The target is a YdhG-like domain-containing protein from Mucilaginibacter, and the sequence used here may represent only one domain of it.

Target sequence: MTIADHLNQQETARIPLMSELHRVILKNDTTVIATVGSMMGKQMILYTDRGSFKYGLAGSKDHITLHVLPIYGNALLHARYVELLPNAKLQKGCINFKNEAQMPLEIAAQLIADCAGIDMIAIRQNYLDKKKK

Its binding site combines helices, strands and loops, and offers both nonpolar side chains and exposed backbone groups. The binder is a nanobody of 122 residues.

Starting nanobody: QVQLQESGGGLVQAGGSLRLSCAASGSIFLIYAMGWYRQAPGKEREFVATIYIEGGTDYADSVKGRFTISRDNAKNTVYLQMNSLKPEDTAVYYCAVALLGLLRKPGDADYWGQGTQVTVSS

Predicted complex (target, then binder):
Amino acid sequence: MTIADHLNQQETARIPLMSELHRVILKNDTTVIATVGSMMGKQMILYTDRGSFKYGLAGSKDHITLHVLPIYGNALLHARYVELLPNAKLQKGCINFKNEAQMPLEIAAQLIADCAGIDMIAIRQNYLDKKKK
Amino acid sequence: QVQLQESGGGLVQAGGSLRLSCAASGSIFLIYAMGWYRQAPGKEREFVATIYIEGGTDYADSVKGRFTISRDNAKNTVYLQMNSLKPEDTAVYYCAVALLGLLRKPGDADYWGQGTQVTVSS
């Protein structure tokens, strides 16, 4: 399934914003590759850096979910976007919203740009307790 | 370090139920995904179910509708409610976690439990 095929299967009202967000993600984080994959029992657009999950973009019946692994465990970054996105629902590692008023494209672009320099593979490795012997 | 302690395995008759638990402990507070895998004798370890930090879930097709995964984020504990058990569900069940990533393939897991035996008699 292509990205275009996936987007065309979304609720018609969601397609324009999801398409714009897809472009925003690829423009602002050049380290990721986009594919359609399965997560949480549904197909979505997955953005991976060297095979490792970084972002996800999913449509639902009445909202869009943007998964942003870099804000999970990054309290400063999370707090910044709680303030900048007062009309979206920020959870620990994802953001739920219905429209561009709740997720302005300029704020989305800044969010992805802030995350682009975050190397999730390196952070994960630093948390791992064991060293190679 | 994260340590995983499974409990709740045992012997049950076909059609019965079991509930597995796995508590994560240690100095790590970032557990994006928690899940269960299983391995029958002579087979490769296979995916059973995963639950993510916000509550999203994935299930293997062979257990969908019969097994329910849940997690208590305050306790860093994952549960697997197994209903309508069949002899083919007999395996060692392993708890697994991914700190910052998906949890589906065995290589996704950062930590494994020691496993708990589930035996389903006919």
């Amino acid at each position: 399934m292509t990205i275009a095929d996936h987007l065309n299967q979304q609720e018609t009202a969601r397609i324009p914003l999801m398409s714009e967000l897809h472009r925003v993600i690829l423009k602002n984080d050049t380290t990721v590759i986009a594919t359609v994959g399965s997560m949480m029992g549904k197909q979505m657009i997955l953005y991976t850096d060297r095979g490792s999950f970084k972002y996800g973009l999913a449509g639902s019946k009445d909202h869009i979910t943007l998964h942003v692994l870099p804000i999970y465990g990054n309290a400063l970054l999370h707090a910044r976007y709680v303030e900048l996105l007062p009309n979206a629902k920020l959870q620990k590692g994802c953001i739920n919203f219905k429209n561009e008023a709740q997720m302005p494209l300029e704020i989305a672009a800044q969010l992805i740009a802030d995350c682009a320099g975050i190397d999730m593979i390196a952070i994960r490795q630093n948390y791992l307790d064991k060293k190679k012997k | 370090q994260v340590q995983l302690q499974e409990s709740g395995g045992g012997l049950v008759q076909a059609g019965g139920s079991l509930r597995l638990s796995c508590a994560a402990s240690g100095s790590i507070f970032l557990i994006y995904a928690m899940g269960w895998y299983r391995q029958a004798p002579g087979k490769e370890r296979e995916f059973v179910a995963t639950i993510y930090i916000e509550g999203g879930t994935d299930y293997a097709d062979s257990v969908k509708g019969r097994f329910t995964i849940s997690r208590d984020n305050a306790k860093n504990t994952v549960y697997l409610q197994m209903n309508s058990l069949k002899p083919e569900d007999t395996a060692v069940y392993y708890c697994a976690v991914a700190l910052l990533g998906l949890l589906r393939k065995p290589g996704d897991a950062d930590y494994w439990g020691q496993g708990t035996q589930v035996t389903v008699s006919s």

Residues are numbered sequentially along each chain, rather than by an antibody convention. All structures are computed, and the verdict that a change strengthens, weakens or maintains binding is likewise a prediction, not a measurement.

In the starting model, the nanobody's CDR1 loop lies against target Tyr72. CDR2 meets the target around Met40 and along the stretch from Gln91 to Cys94, while CDR3 reaches from target Met39 and Phe53 to the helix carrying Arg124 and Tyr127. Each variant is made from, and compared with, the working design, meaning the best nanobody so far.

## Variant 1: position 54

With serine in place of Glu54 in CDR2, the modelled interface deteriorates sharply, and no reliable pose emerges. The glutamate rests against target Gln91 and Cys94 and hydrogen bonds to the backbone of Lys92 and Gly93. Serine is polar too, but is probably too short to reach that loop.

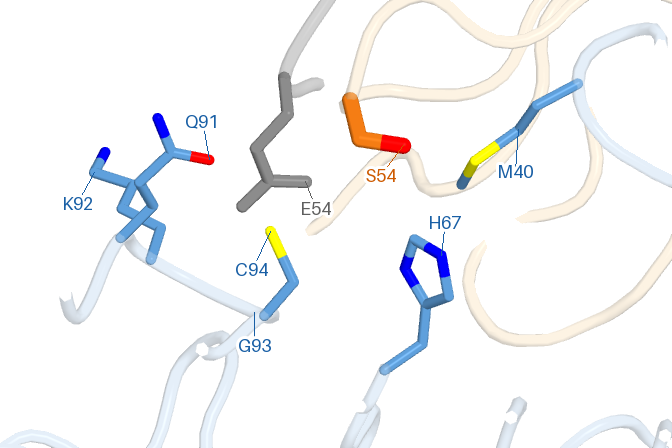
Serine in place of Glu54 near target Gln91 to Cys94, with the old side chain gray, the new one orange and target residues blue. Dashes in these pictures mark polar contacts in a single prediction; the description keeps to bonds found in a majority of the models.

## Variant 2: position 52

Histidine in place of Tyr52 in CDR2 is far inferior by the score. The tyrosine lies against target Met39 and Met40, whereas the variant cannot be placed with confidence. Methionine packs well on aromatic faces, and the smaller, more polar histidine ring may be a poor substitute.

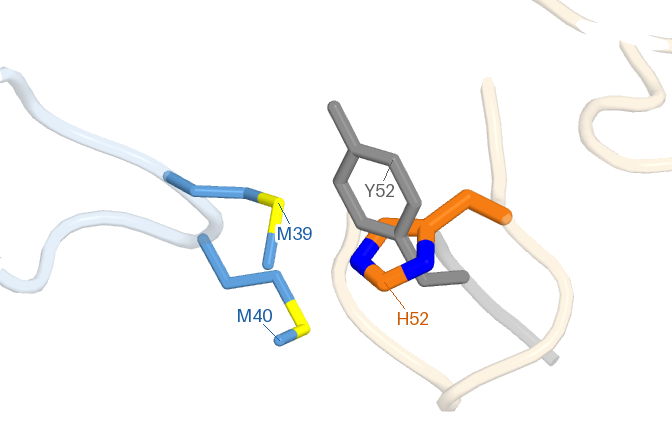
Histidine in place of Tyr52, with target Met39 and Met40.

## Variant 3: positions 28, 30 and 32

CDR1 receives threonine in place of Ile28, glycine in place of Leu30 and phenylalanine in place of Tyr32. The modelled interface deteriorates. Position 28 makes no consistent contact in either form. Gly30 forms a backbone hydrogen bond to target Tyr72 but gives up the leucine's packing on Tyr72 and Tyr127. Phe32 keeps target Leu69 and Tyr72 while losing Met39 and Phe53. Reduced packing is a plausible cause, though it cannot be assigned to one substitution.

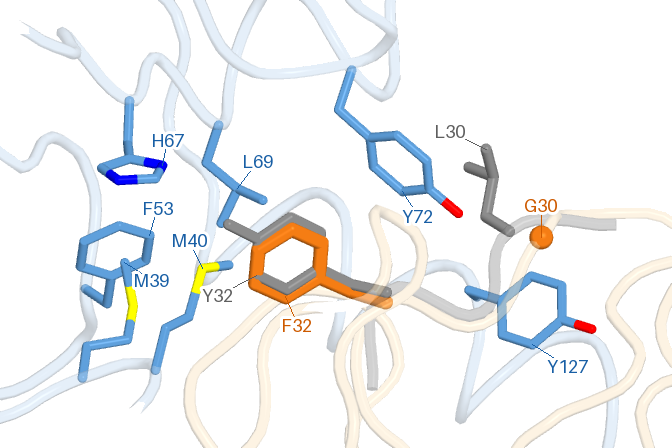
Phenylalanine in place of Tyr32 and glycine in place of Leu30, with target Met39, Phe53, Leu69, Tyr72 and Tyr127.

## Variant 4: position 54

Leucine in place of Glu54 scores as greatly inferior and leaves the pose uncertain. Leucine offers more bulk than serine, but its side chain cannot hydrogen bond to the backbone of target Lys92 and Gly93. Nonpolar packing alone appears insufficient here.

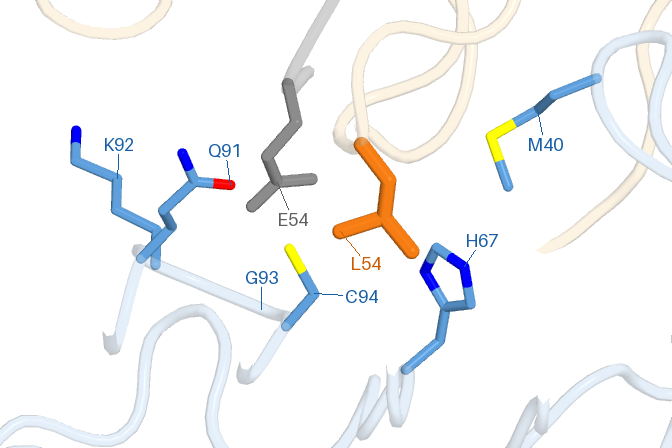
Leucine in place of Glu54, beside target Gln91, Lys92, Gly93 and Cys94.

## Variant 5: positions 52, 56 and 102

Tryptophan in place of Tyr52 and aspartate in place of Gly56, both in CDR2, accompany methionine in place of Leu102 in CDR3. The result is far inferior by the score, with no dependable pose. The original residues all lie by target Met39 or Met40, Gly56 only grazing the latter. A larger ring or a new charge could disturb this patch, but the effects are not separated.

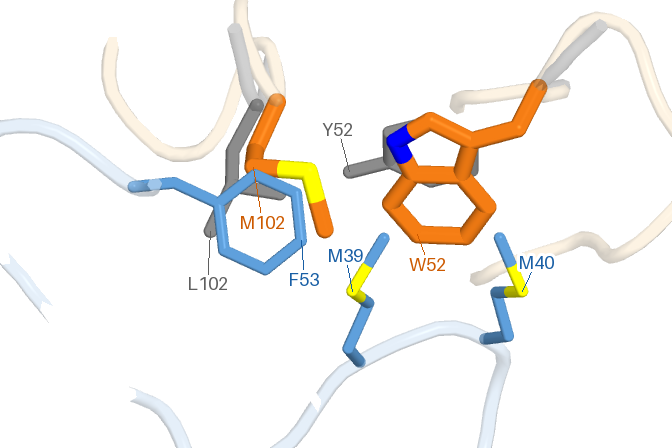
Tryptophan in place of Tyr52 and methionine in place of Leu102, overlaid on the earlier pose with target Met39, Met40 and Phe53.

## Variant 6: positions 30, 52 and 111

With phenylalanine in place of Leu30, glycine in place of Tyr52 and leucine in place of Tyr111 in CDR3, the modelled interface deteriorates. Phe30 only brushes target Tyr72 and Ile123, Gly52 scarcely reaches Met40, and position 111 moves from target Leu128 to Lys131.

Elsewhere, the nanobody's Thr57 loses its backbone hydrogen bond with target Gly41, and its Leu100 leaves target Tyr127. New packing by Val2 on target Tyr127 and by Asp58 on target Gly41 apparently does not compensate.

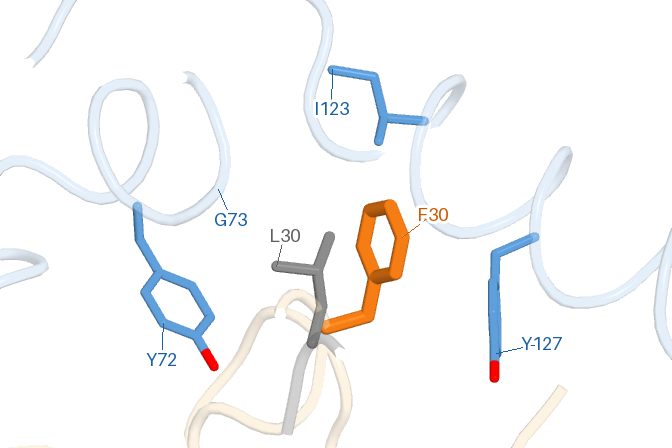
Phenylalanine in place of Leu30, with target Tyr72, Gly73, Ile123 and Tyr127.

## Variant 7: positions 100, 102 and 110

CDR3 takes phenylalanine in place of Leu100, valine in place of Leu102 and serine in place of Asp110. This variant is markedly inferior by the score and has no trustworthy pose. Leu100 normally nestles among target Tyr72, Met120, Ile123, Arg124 and Tyr127, where a rigid ring may not fit. Serine also cannot keep the salt bridge from Asp110 to target Arg124, and valine alters the side chain facing Met39 and Phe53. Any of these could contribute.

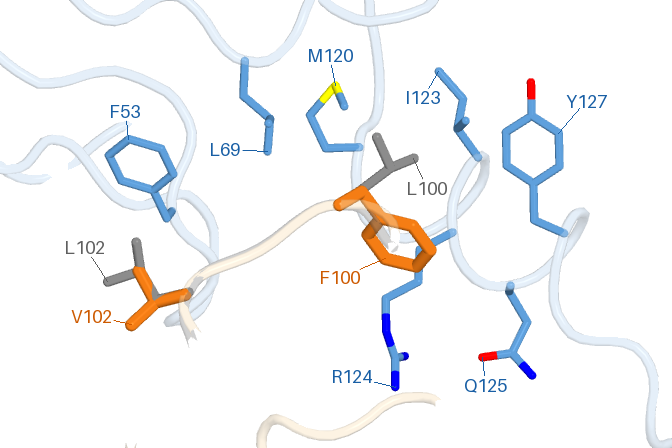
Phenylalanine in place of Leu100 and valine in place of Leu102, overlaid on the earlier pose with target Phe53, Met120, Ile123, Arg124 and Tyr127.

## Variant 8: position 53

Serine in place of Ile53 in CDR2 leaves the score essentially unchanged. Both side chains rest against target Tyr72, which suggests that this contact does not need a large hydrophobic group. The working design keeps isoleucine.

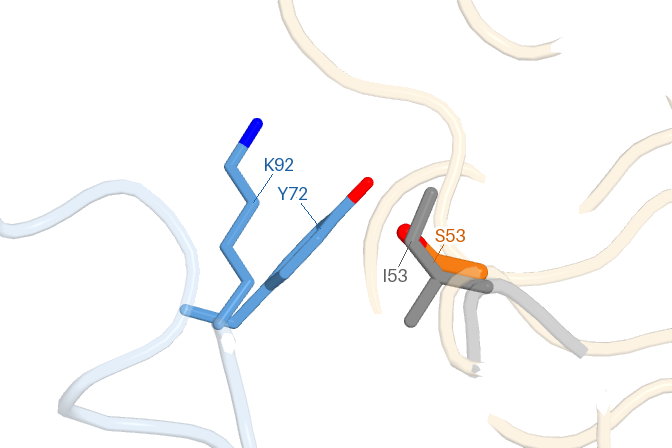
Serine in place of Ile53, with target Tyr72 and Lys92.

## Variant 9: position 54

When tyrosine stands in place of Glu54, the modelled interface deteriorates severely and no pose is convincing. Tyrosine can hydrogen bond, but its hydroxyl sits at the end of a bulky ring. Together with serine and leucine, it suggests that the backbone of target Lys92 and Gly93 favors the particular reach and carboxylate of glutamate.

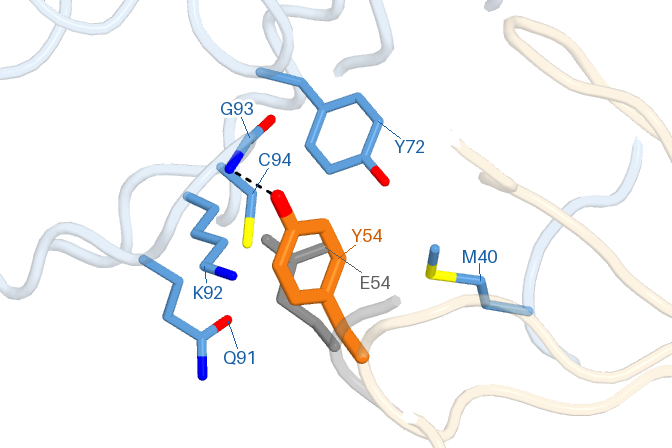
Tyrosine in place of Glu54, with target Tyr72 and Gln91 to Cys94.

## Variant 10: positions 32, 54 and 99

Isoleucine in place of Tyr32, serine in place of Glu54 and glutamine in place of Leu99 in CDR3 give a far inferior score and an unresolved pose. Tyr32 loses its ring, and a polar residue replaces a leucine that only skims target Tyr72, Tyr127 and Leu128. Since Ser54 alone already causes a large decline, little can be learned about either companion.

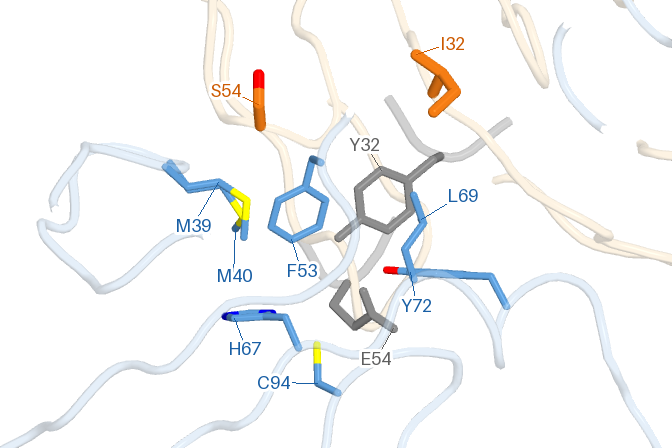
Isoleucine in place of Tyr32 and serine in place of Glu54, with target Met39, Phe53, Leu69, Tyr72 and Cys94.

## Variant 11: position 56

Tyrosine in place of Gly56 makes the modelled interface deteriorate greatly. The glycine sits at the fringe of target Met40, but the tyrosine lies against target Arg124 and Leu128 because the nanobody adopts a different pose. The original arrangement may lack room for the ring, or CDR2 may need glycine's backbone flexibility.

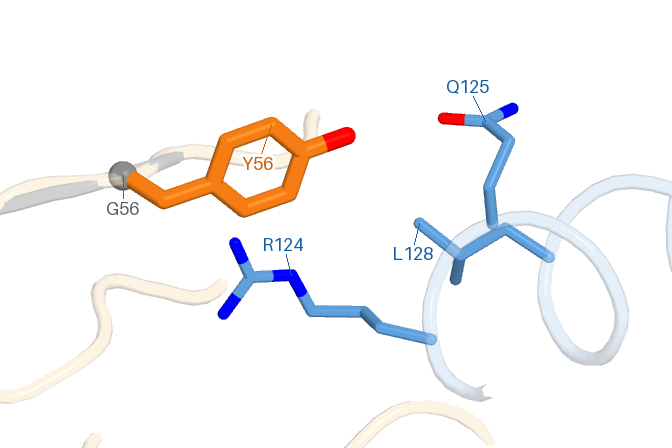
Tyrosine in place of Gly56, with the earlier binder overlaid on the variant's pose near target Arg124, Gln125 and Leu128.

## Variant 12: positions 29, 32 and 53

This variant has isoleucine in place of Phe29 in CDR1, leucine in place of Tyr32 and leucine in place of Ile53. It is much inferior by the score, and its placement is uncertain. Leucine may fail to span target Met39, Phe53, Leu69 and Tyr72 as Tyr32 does. However, Phe29 could support the loop despite having no regular target contact, and the change beside target Tyr72 at position 53 cannot be excluded.

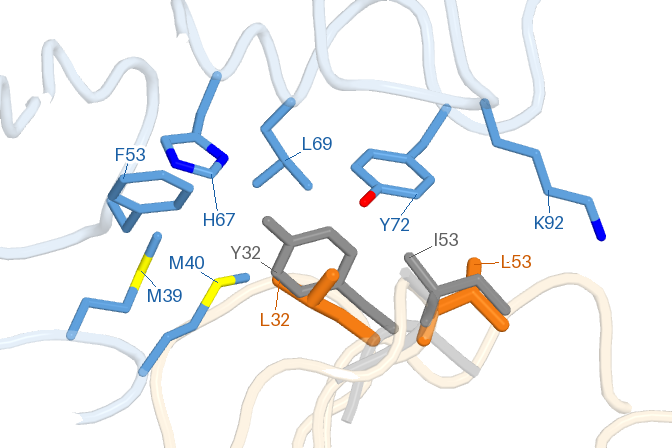
Leucine in place of both Tyr32 and Ile53, with target Met39, Phe53, Leu69, Tyr72 and Lys92.

## Variant 13: positions 32, 110 and 111

With valine in place of Tyr32, tyrosine in place of Asp110 and isoleucine in place of Tyr111, the modelled interface deteriorates heavily, leaving no credible pose. The variant removes the ring at position 32, the charge paired with target Arg124 and the ring resting on target Leu128. Which loss matters most is unresolved.

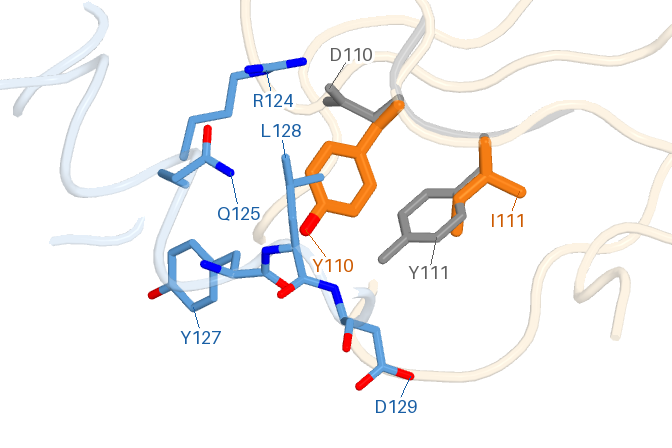
Tyrosine in place of Asp110 and isoleucine in place of Tyr111, overlaid on the earlier pose with target Arg124, Tyr127 and Leu128.

## Variant 14: positions 102, 110 and 111

CDR3 receives phenylalanine in place of Leu102, tryptophan in place of Asp110 and glutamate in place of Tyr111. The modelled interface improves, and all three are carried into the working design.

Phe102 keeps target Met39 and Phe53 and adds Leu46 and Thr48. Trp110 gives up the salt bridge to target Arg124 but lays its broad ring against Ile123, Arg124 and Tyr127, with a backbone hydrogen bond involving Lys131. Glu111 leaves target Leu128 to pack on Tyr127 and Lys131, hydrogen bonding to the former and forming a salt bridge with the latter.

The nanobody's Val2, Leu30 and Gly107 gain backbone hydrogen bonds with target Tyr127, Tyr72 and Arg124, respectively. Meanwhile, Leu30 loses its packing on those tyrosines, and Ile31 its hydrogen bond to target Tyr72. A fuller fit along the helix plausibly explains the gain, but no substitution can be credited alone.

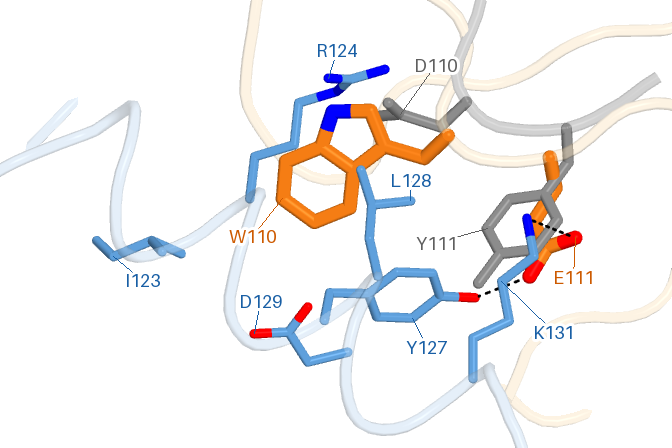
Tryptophan in place of Asp110 and glutamate in place of Tyr111, with target Ile123, Arg124, Tyr127, Leu128 and Lys131.

## Variant 15: positions 53, 102 and 111

Lysine in place of Ile53, leucine in place of Phe102 and tyrosine in place of Glu111 prove far inferior by the score, with no settled pose. The latter two restore starting residues, but now alongside Trp110. Losing the salt bridge to target Lys131 may be costly, as may bringing a positive charge near target Tyr72 and Lys92.

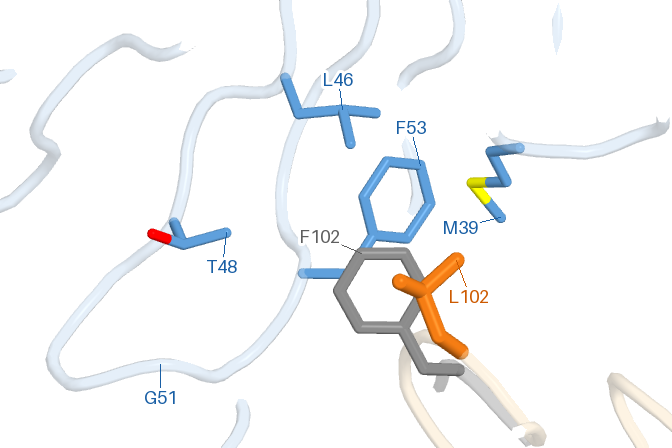
Leucine in place of Phe102, overlaid on the earlier pose with target Met39, Leu46, Thr48 and Phe53.

## Variant 16: positions 58, 102 and 110

The substitutions are phenylalanine in place of Asp58 in CDR2, valine in place of Phe102 and tyrosine in place of Trp110. The modelled interface deteriorates drastically, and the pose is unreliable. Phenylalanine cannot reproduce the aspartate's hydrogen bonds to the backbone of target Met40 and Gly41, and tyrosine offers the helix less surface than tryptophan. Either could matter, and valine's part is unknown.

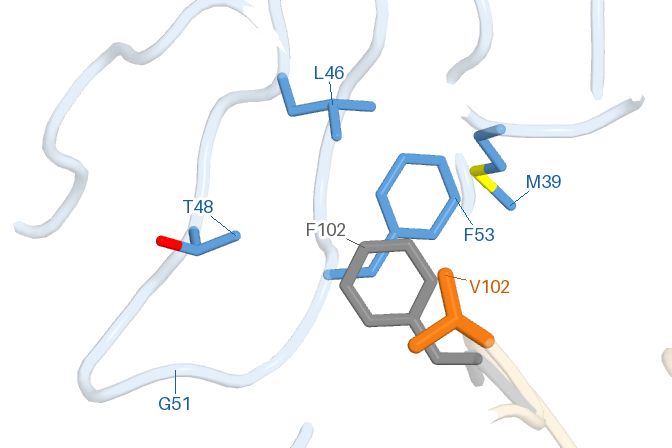
Valine in place of Phe102, overlaid on the earlier pose with target Met39, Leu46, Thr48 and Phe53.

## Variant 17: position 102

Alanine in place of Phe102 is superior by the score and enters the working design. It makes only glancing contact with target Met39 and Phe53 and leaves Leu46 and Thr48, while the nanobody's Tyr32 gains packing on target Met40. The contacts do not fully explain the gain, though removing bulk may let neighboring residues settle. Smaller size at position 102 is therefore an unlikely explanation for the declines in variants 15 and 16.

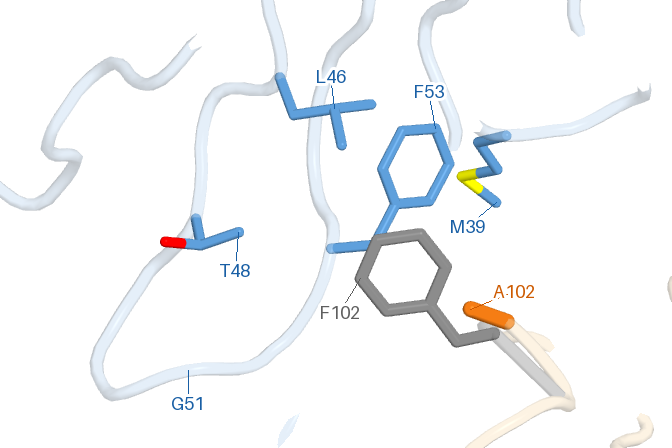
Alanine in place of Phe102, with target Met39, Leu46, Thr48 and Phe53.

## The resulting design

The best design overall differs from the start by Ala102, Trp110 and Glu111. It is far superior to the starting nanobody by the score, and its interface is predicted with confidence.

Final nanobody: QVQLQESGGGLVQAGGSLRLSCAASGSIFLIYAMGWYRQAPGKEREFVATIYIEGGTDYADSVKGRFTISRDNAKNTVYLQMNSLKPEDTAVYYCAVALLGALRKPGDAWEWGQGTQVTVSS

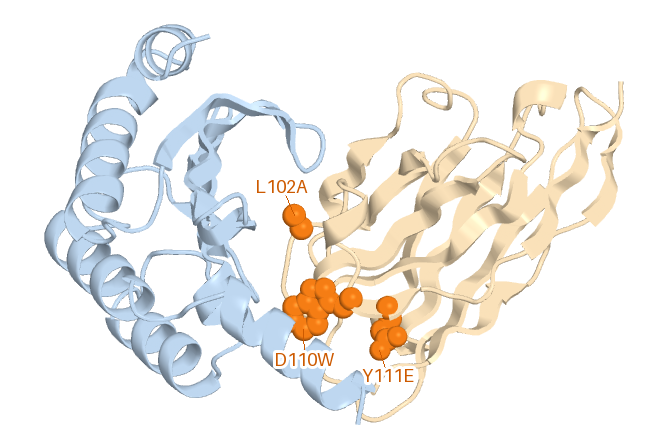
The final complex, with the target pale blue, the nanobody pale orange and side chains that differ from the start as orange spheres.

## What the target favors

The predictions favor acidic CDR2 side chains facing exposed target backbone. Glu54 at target Lys92 and Gly93 is the clearest case, while Asp58 at target Met40 and Gly41 is changed only in combination. They also favor Tyr52 against the target methionines and glycine at position 56.

Around target Leu69 and Tyr72, the preferred design keeps an aromatic Tyr32 and aliphatic Leu30 and Leu100, although none is tested alone. Along the helix from target Ile123 to Lys131, the predictions favor the broad ring of Trp110 paired with the negative charge of Glu111. In that setting, alanine suits position 102 better than phenylalanine, despite touching less of the target. Position 53 accepts either isoleucine or serine.

The changes to avoid, by these predictions, are serine, leucine or tyrosine at position 54, histidine at 52 and a bulky ring at 56. Replacing Tyr32 with an aliphatic residue also warrants caution, since every variant that does so fares poorly.